Nanobody variants against a PPOX class F420-dependent oxidoreductase

The starting design is a 121-residue nanobody that sits on a helix and the neighbouring loops and strands of a PPOX class F420-dependent oxidoreductase from Streptomycetaceae. Every structure here is predicted, and every binding outcome is inferred from those predictions rather than measured.

Target sequence: MSRLTEFARRLASGPNYATIATIGKDGLPQQSVVWVKATDDGIAFSTVEGRVKHLNLLRDPRASVLIADRDNPYAYAVVRGAATMTRDGGPELIDELSHKYAGRSWLETATTPRVVVTIRAERVTEYGS

Starting design: DVQLVESGGGLVQAGGSLRLSCAASGFTPNSILEYWGRQAPGKGREWVSDIVLLNGKIYYASSVKGRFTISRDNAKNTLYLQMNNLKPEDTALYYCVKWIRMMGRRYIPVWGQGTQVTVSS

Structure prediction before any mutation:
Amino acid sequence: MSRLTEFARRLASGPNYATIATIGKDGLPQQSVVWVKATDDGIAFSTVEGRVKHLNLLRDPRASVLIADRDNPYAYAVVRGAATMTRDGGPELIDELSHKYAGRSWLETATTPRVVVTIRAERVTEYGS
Amino acid sequence: DVQLVESGGGLVQAGGSLRLSCAASGFTPNSILEYWGRQAPGKGREWVSDIVLLNGKIYYASSVKGRFTISRDNAKNTLYLQMNNLKPEDTALYYCVKWIRMMGRRYIPVWGQGTQVTVSS
């Protein structure tokens, strides 16, 4: 059964930054920093339609997400799995994450819809747990 | 429901040109990304070129940049790939994909069956 470990769930639940890797053009990984939250079966983050990671995940849903402890970079988890994407709940998620990471409501400036990306935790590896 | 049909493939000498077409059998009103991929015998799928319909941006794989041109005719609902200066390494089954925004807020791909391009040296 694919699910987060207790350590990975704690990292994803706290205000720790995550780095997502997606499969880019020519098969090369593309990385960016995202705000995340834990879900029942994995993690979720927000993007908008047309961003590089959104397009990459349409072409190839495989993703790898590293979440490091904000105060100890040697403590981290890597969550690997397939992405699913929906516009449902997009504005709600980015606002929730804005409160979690920045302590304020989200002021949207994007001109395309918000997208909820959920990565099912098919494999979790840990360091410094 | 919607089918994509590629055409324009064939046997060509190295240095030659071909123009591939990808025609849709029906209307694809919410397409957000359209691209060409290829698959050589015994190899995995390789992305070749796309058009991001949301902003009109066009991207190419490094192996084809400067030689291939992707374009789209909205009136004919047809995606094209102009292939110039073809090399034996371009030999593959070429297929088109359209990604469609669904009413249920999900995205689905529509695939063509592909058209064979064979480049002889």

Numbering runs sequentially along each chain and follows no antibody scheme. Binder L33, Y35, D50, V52 and W99 gather around the helix bearing target L55, L58 and R59. CDR3 also reaches target E49 and the stretch from M85 to D88, while framework residues W47 and S62 meet the target loop at K25 and D26. Each mutant is compared with the parent sequence, the best design up to that point.

1. The swap is L to W at position 33, in CDR1, where leucine rests against target L58 and R59. Owing to this swap, the complex is predicted to weaken, so L33 stays. The mutant has no reliable pose, possibly because an indole is too bulky to lie against the helix here.

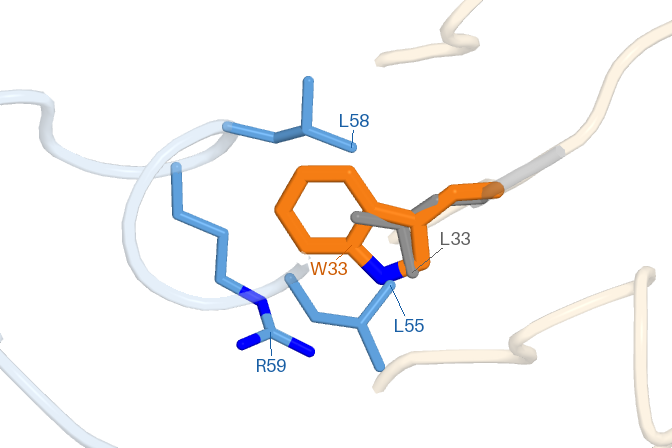
L to W at position 33, overlaid on the parent pose, with the old side chain gray, the new one orange and target L55, L58 and R59 blue. Throughout, dashed lines are the polar contacts of just the one model drawn; the text goes by what most predictions agree on, which may be fewer bonds.

2. The swap is Y to W at position 35, a CDR1 tyrosine that lies against target R59. Compared with the parent sequence, it is predicted to reduce affinity and is dropped. The binder's placement becomes uncertain. Either ring can stack on arginine, so the larger size or missing hydroxyl may be responsible.

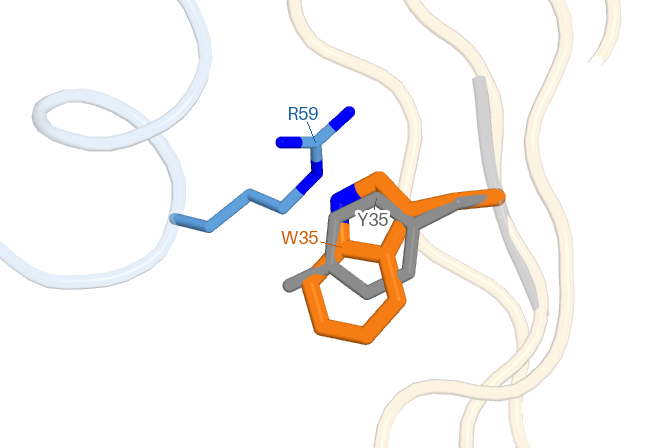
Y to W at position 35, overlaid on the parent pose beside target R59.

3. The swap is R to W at position 105, in CDR3. The arginine touches target R87 and D88, and its backbone hydrogen bonds to that of R87. Adding this swap is expected to make binding weaker, and the parent stands. No dependable pose emerges; a rigid ring may hinder the close approach of the backbones.

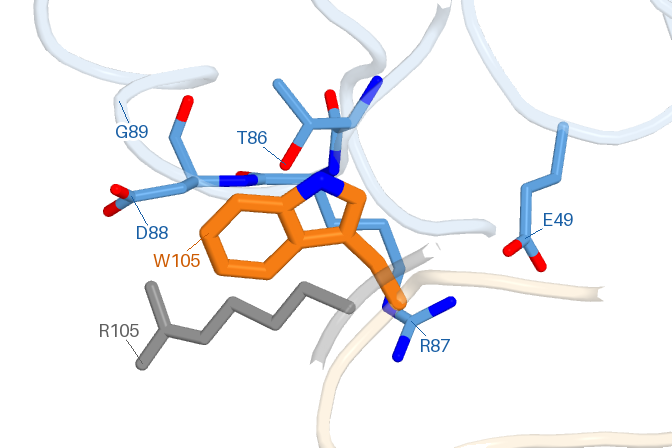
R to W at position 105, overlaid on the parent pose near target E49, T86, R87 and D88.

4. The swap is Y to F at position 107. This CDR3 tyrosine hydrogen bonds to target E49 and nestles among E49, H54, L58, M85 and R87. The mutant is classed as affinity-reducing in the prediction, so Y107 stays. Its contacts are uncertain, but only the hydroxyl is removed, which suggests that the bond to target E49 matters.

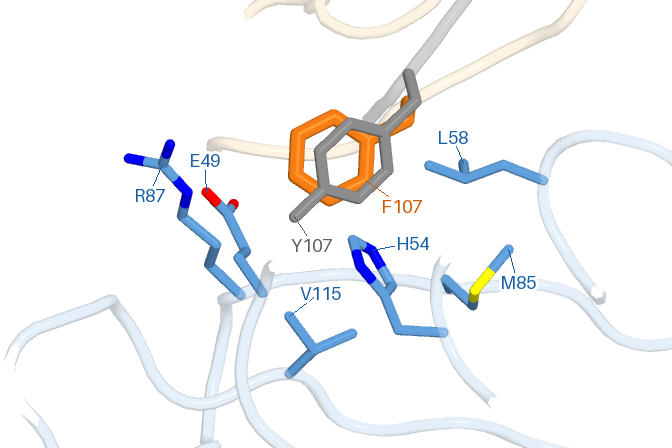
Y to F at position 107, among target E49, H54, L58, M85 and R87.

5. The swap is R to L at position 106, a CDR3 arginine that only grazes target M85 and R87. With this swap the modelled complex weakens, and R106 is retained. The mutant cannot be placed with confidence, and the arginine's faint contacts do not explain the loss.

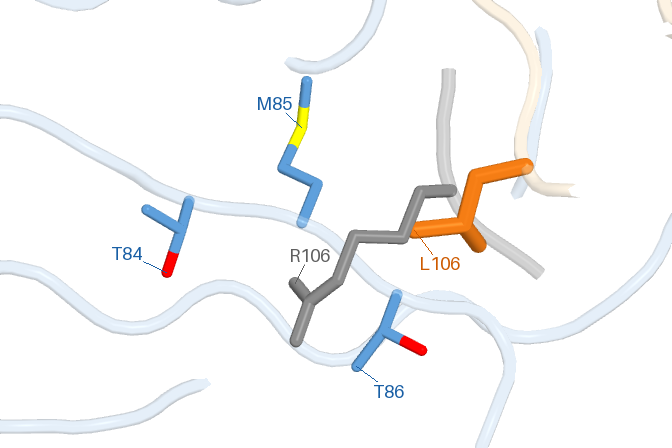
R to L at position 106, overlaid on the parent pose near target T84, M85 and T86.

6. The swap is R to K at position 101, in CDR3. The arginine forms a salt bridge with target E49 and lies against target R87 despite their like charges. Relative to the parent sequence, lysine is predicted to reduce affinity and is not kept. It yields no trustworthy pose. Since the charge is conserved, the reach and flat shape of the guanidinium group probably count.

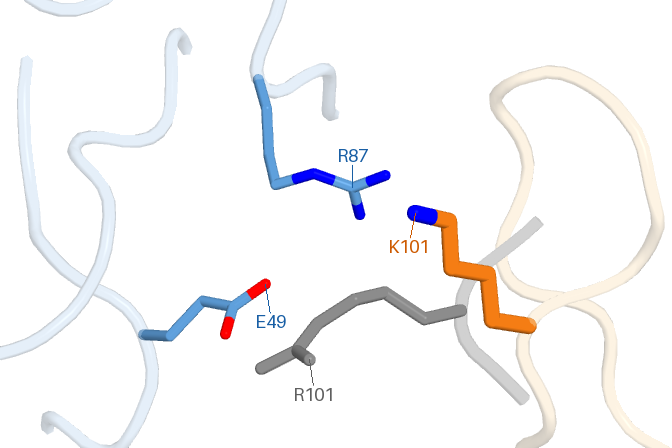
R to K at position 101, overlaid on the parent pose beside target E49 and R87.

7. The swap is R to L at position 105, replacing the arginine that pairs with the backbone of target R87 and touches D88. Adding leucine is expected to make binding weaker, so the parent is unchanged. The pose is unresolved. A branched hydrocarbon may be a poor neighbour for this charged target loop.

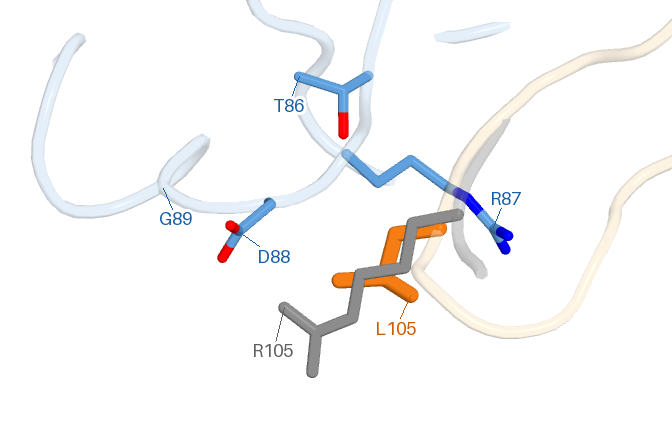
R to L at position 105, beside target T86, R87, D88 and G89.

8. The swap is L to D at position 54, where the CDR2 leucine leans on target E49. The computed classification is affinity-reducing, and binder L54 stays. No firm placement results. Aspartate would put a negative charge beside the target's glutamate, so repulsion is a likely cause.

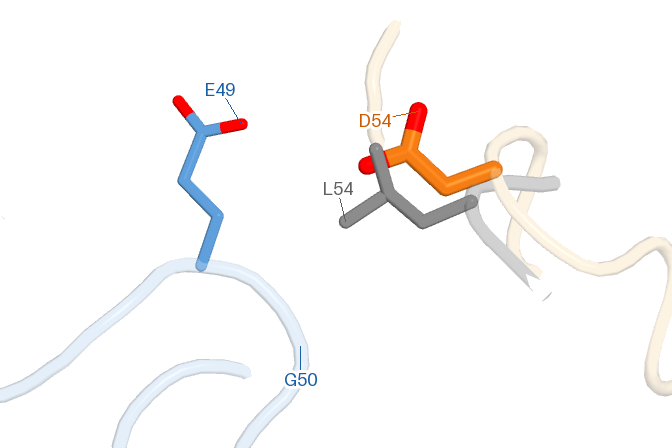
L to D at position 54, beside target E49 and G50.

9. The swap is Y to S at position 107, replacing the tyrosine that bonds to target E49 and contacts H54, L58, M85 and R87. Owing to the swap, the predicted complex weakens, and Y107 again stays. There is no reliable pose to inspect, but serine is probably too short to fill the space or bring its hydroxyl to target E49.

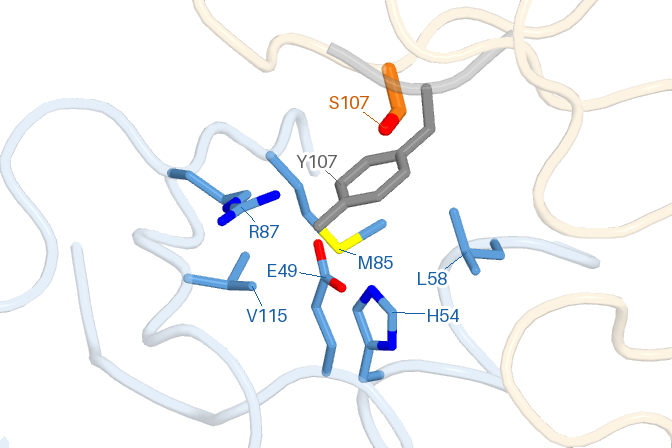
Y to S at position 107, among target E49, H54, L58, M85 and R87.

10. The swap is W to Y at position 99, a CDR3 tryptophan in contact with target L58. Compared with the parent sequence, it is predicted to reduce affinity and is set aside. The new contacts cannot be read with confidence. A ring with a polar tip may fit this leucine less well.

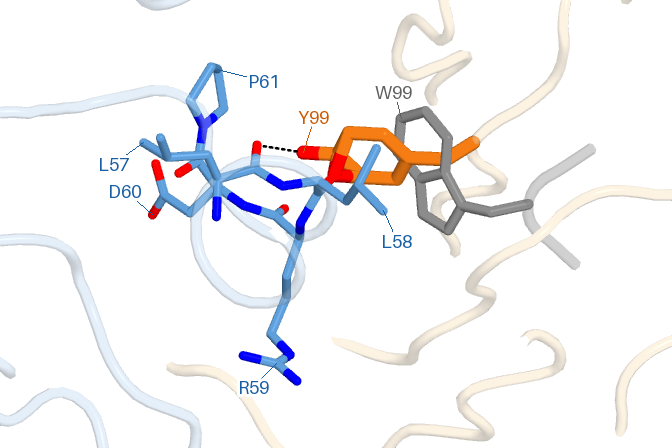
W to Y at position 99, near target L57, L58, R59, D60 and P61.

11. The swap is R to G at position 105, removing the side chain that lies along target R87 and D88. Adding this swap is expected to make binding tighter, and the mutant becomes the parent sequence. G105 keeps the backbone pairing with target R87 and gains a backbone hydrogen bond to target T86. Glycine's small size and flexibility may let CDR3 settle more comfortably against this stretch.

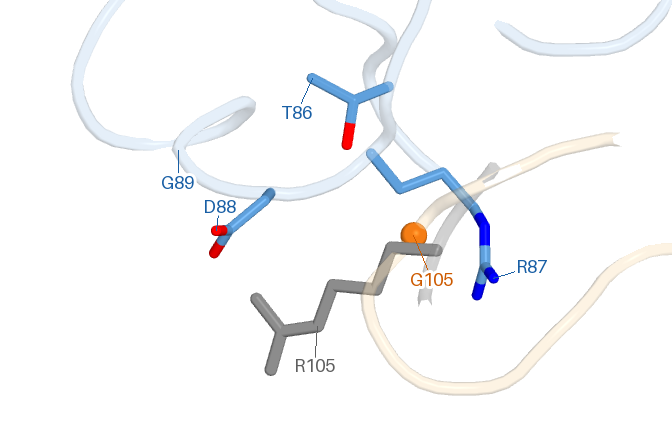
R to G at position 105, beside target T86, R87, D88 and G89.

12. The swap is M to S at position 103, a CDR3 methionine with no persistent target contact. The mutant is classed as affinity-enhancing in the prediction, and S103 is carried forward with G105. Serine makes no lasting contact either, so the interface does not explain the gain. A small polar residue may simply suit the loop better.

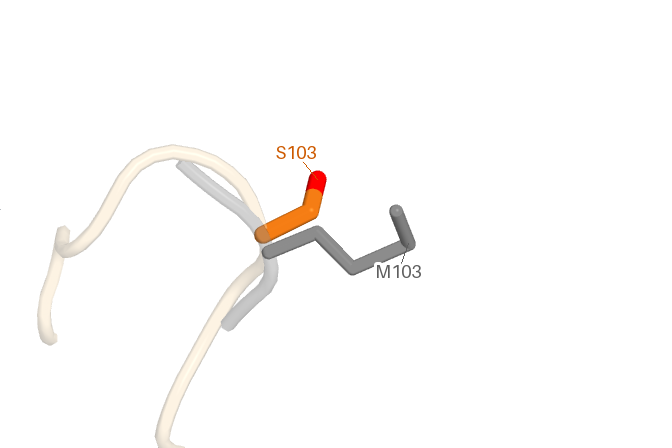
M to S at position 103, with no target residue near enough to draw.

13. The swap is W to I at position 99, replacing the indole that rests on target L58. Owing to this swap, the modelled complex strengthens greatly, and I99 joins S103 and G105 in the parent sequence. Isoleucine still touches target L58, and binder R101 now packs against target E49. A compact, beta-branched side chain may fit the leucine while letting nearby CDR3 residues seat better.

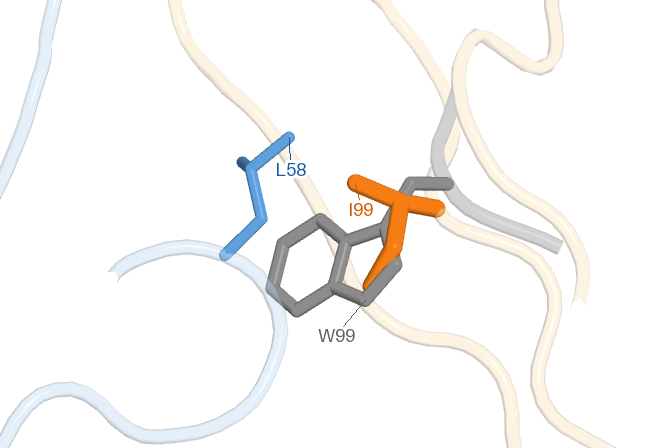
W to I at position 99, beside target L58.

14. The swap is G to Y at position 105, where glycine makes backbone hydrogen bonds with target T86 and R87. Against the parent sequence, tyrosine is predicted to reduce affinity, so G105 stays. Y105 keeps the R87 pairing and lies on target R87 and D88, but loses the T86 bond. Binder I32 shifts from target E49 to L58, suggesting that making room for the ring disturbs the wider interface.

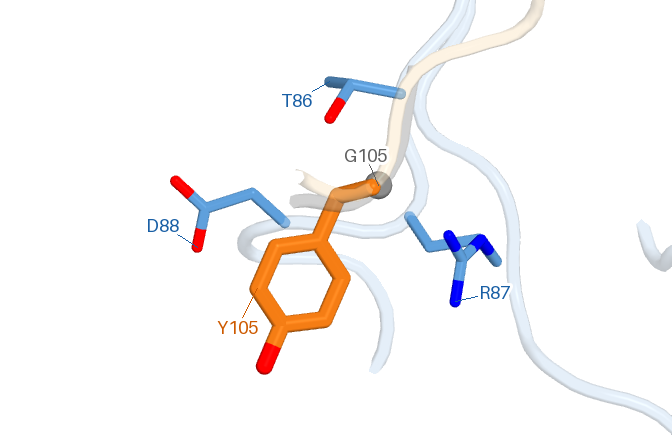
G to Y at position 105, beside target T86, R87 and D88.

15. The swap is G to Q at position 105, again replacing the glycine bonded to target T86 and R87. Adding glutamine is expected to make binding much weaker, and the parent stands. Q105 retains those bonds and touches target D88, so the T86 bond alone cannot explain glycine's advantage. Binder I32 moves to target L58, and binder I32 and R101 stop packing against target E49, which may account for the loss.

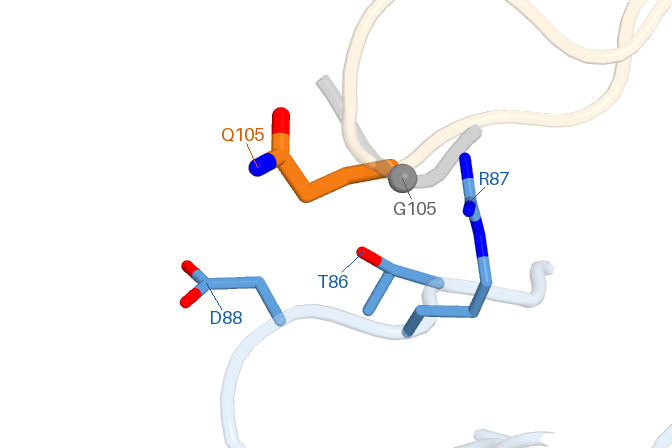
G to Q at position 105, beside target T86, R87 and D88.

16. The swap is I to L at position 99, where isoleucine meets target L58. The computed classification is strongly affinity-reducing, and I99 is retained. The mutant has no convincing pose. These residues match in size and are similarly hydrophobic, so the position of the branch probably matters, either for packing or for the shape of CDR3.

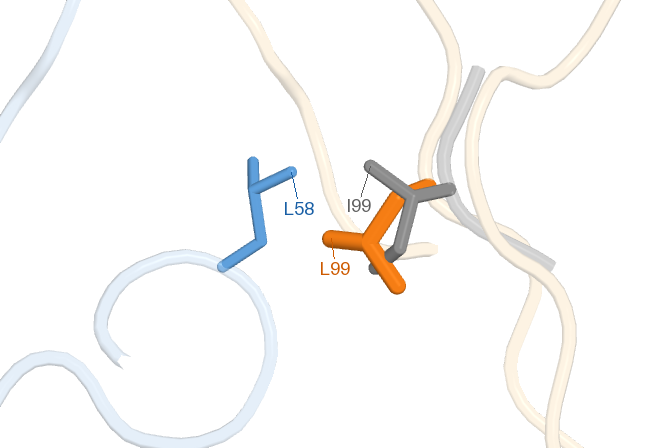
I to L at position 99, beside target L58.

17. The swap is D to Q at position 50, a CDR2 aspartate that forms a salt bridge with target R59. With this swap the complex is predicted to hold about as well as before, and the parent keeps D50. Q50 hydrogen bonds to target R59 and touches target K25, which plausibly makes up for the lost charge pair.

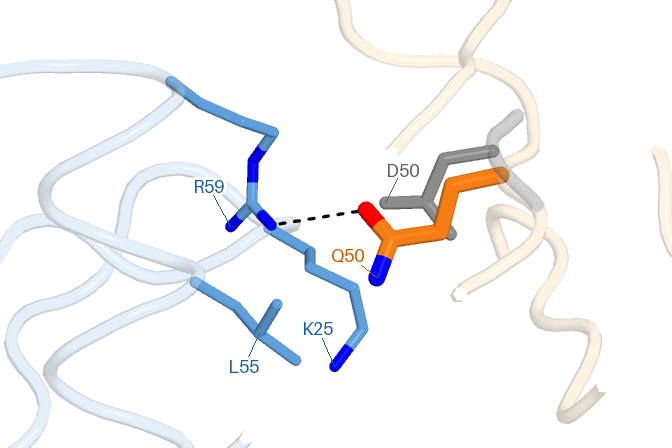
D to Q at position 50, near target K25, L55 and R59.

The best design is mutant 13, which combines W to I at position 99, M to S at position 103 and R to G at position 105. It is predicted to bind far better than the start, and its interface is modelled with confidence.

Final design: DVQLVESGGGLVQAGGSLRLSCAASGFTPNSILEYWGRQAPGKGREWVSDIVLLNGKIYYASSVKGRFTISRDNAKNTLYLQMNNLKPEDTALYYCVKIIRMSGGRYIPVWGQGTQVTVSS

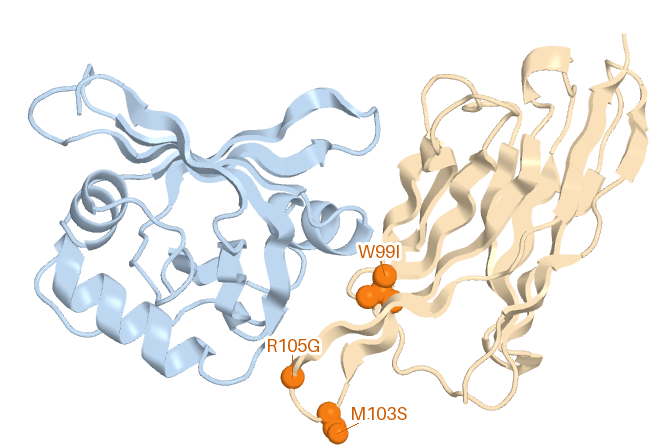
The whole final complex, with the target pale blue, the binder pale orange and the side chains that differ from the start as orange spheres.

On the target helix, the predictions favor closely fitted side chains around L58 and R59: binder L33, Y35 and especially I99. Tryptophan fares worse at each of these positions, as do tyrosine and leucine at 99. Target R59 also takes a polar partner at binder position 50, where aspartate and glutamine do about equally well.

Around target E49, they favor binder R101 for the salt bridge and Y107 for both its ring and its hydroxyl, with the nonpolar I32 and L54 alongside. Lysine at 101, a trimmed side chain at 107 and an acid at 54 are best avoided.

Along target T86 to D88, they favor backbone contact from binder M102 and G105, with serine over methionine at 103 and arginine over leucine at 106. Position 105 does best as glycine, and every side chain tried there, whether aromatic, aliphatic, polar or charged, is predicted to give weaker binding.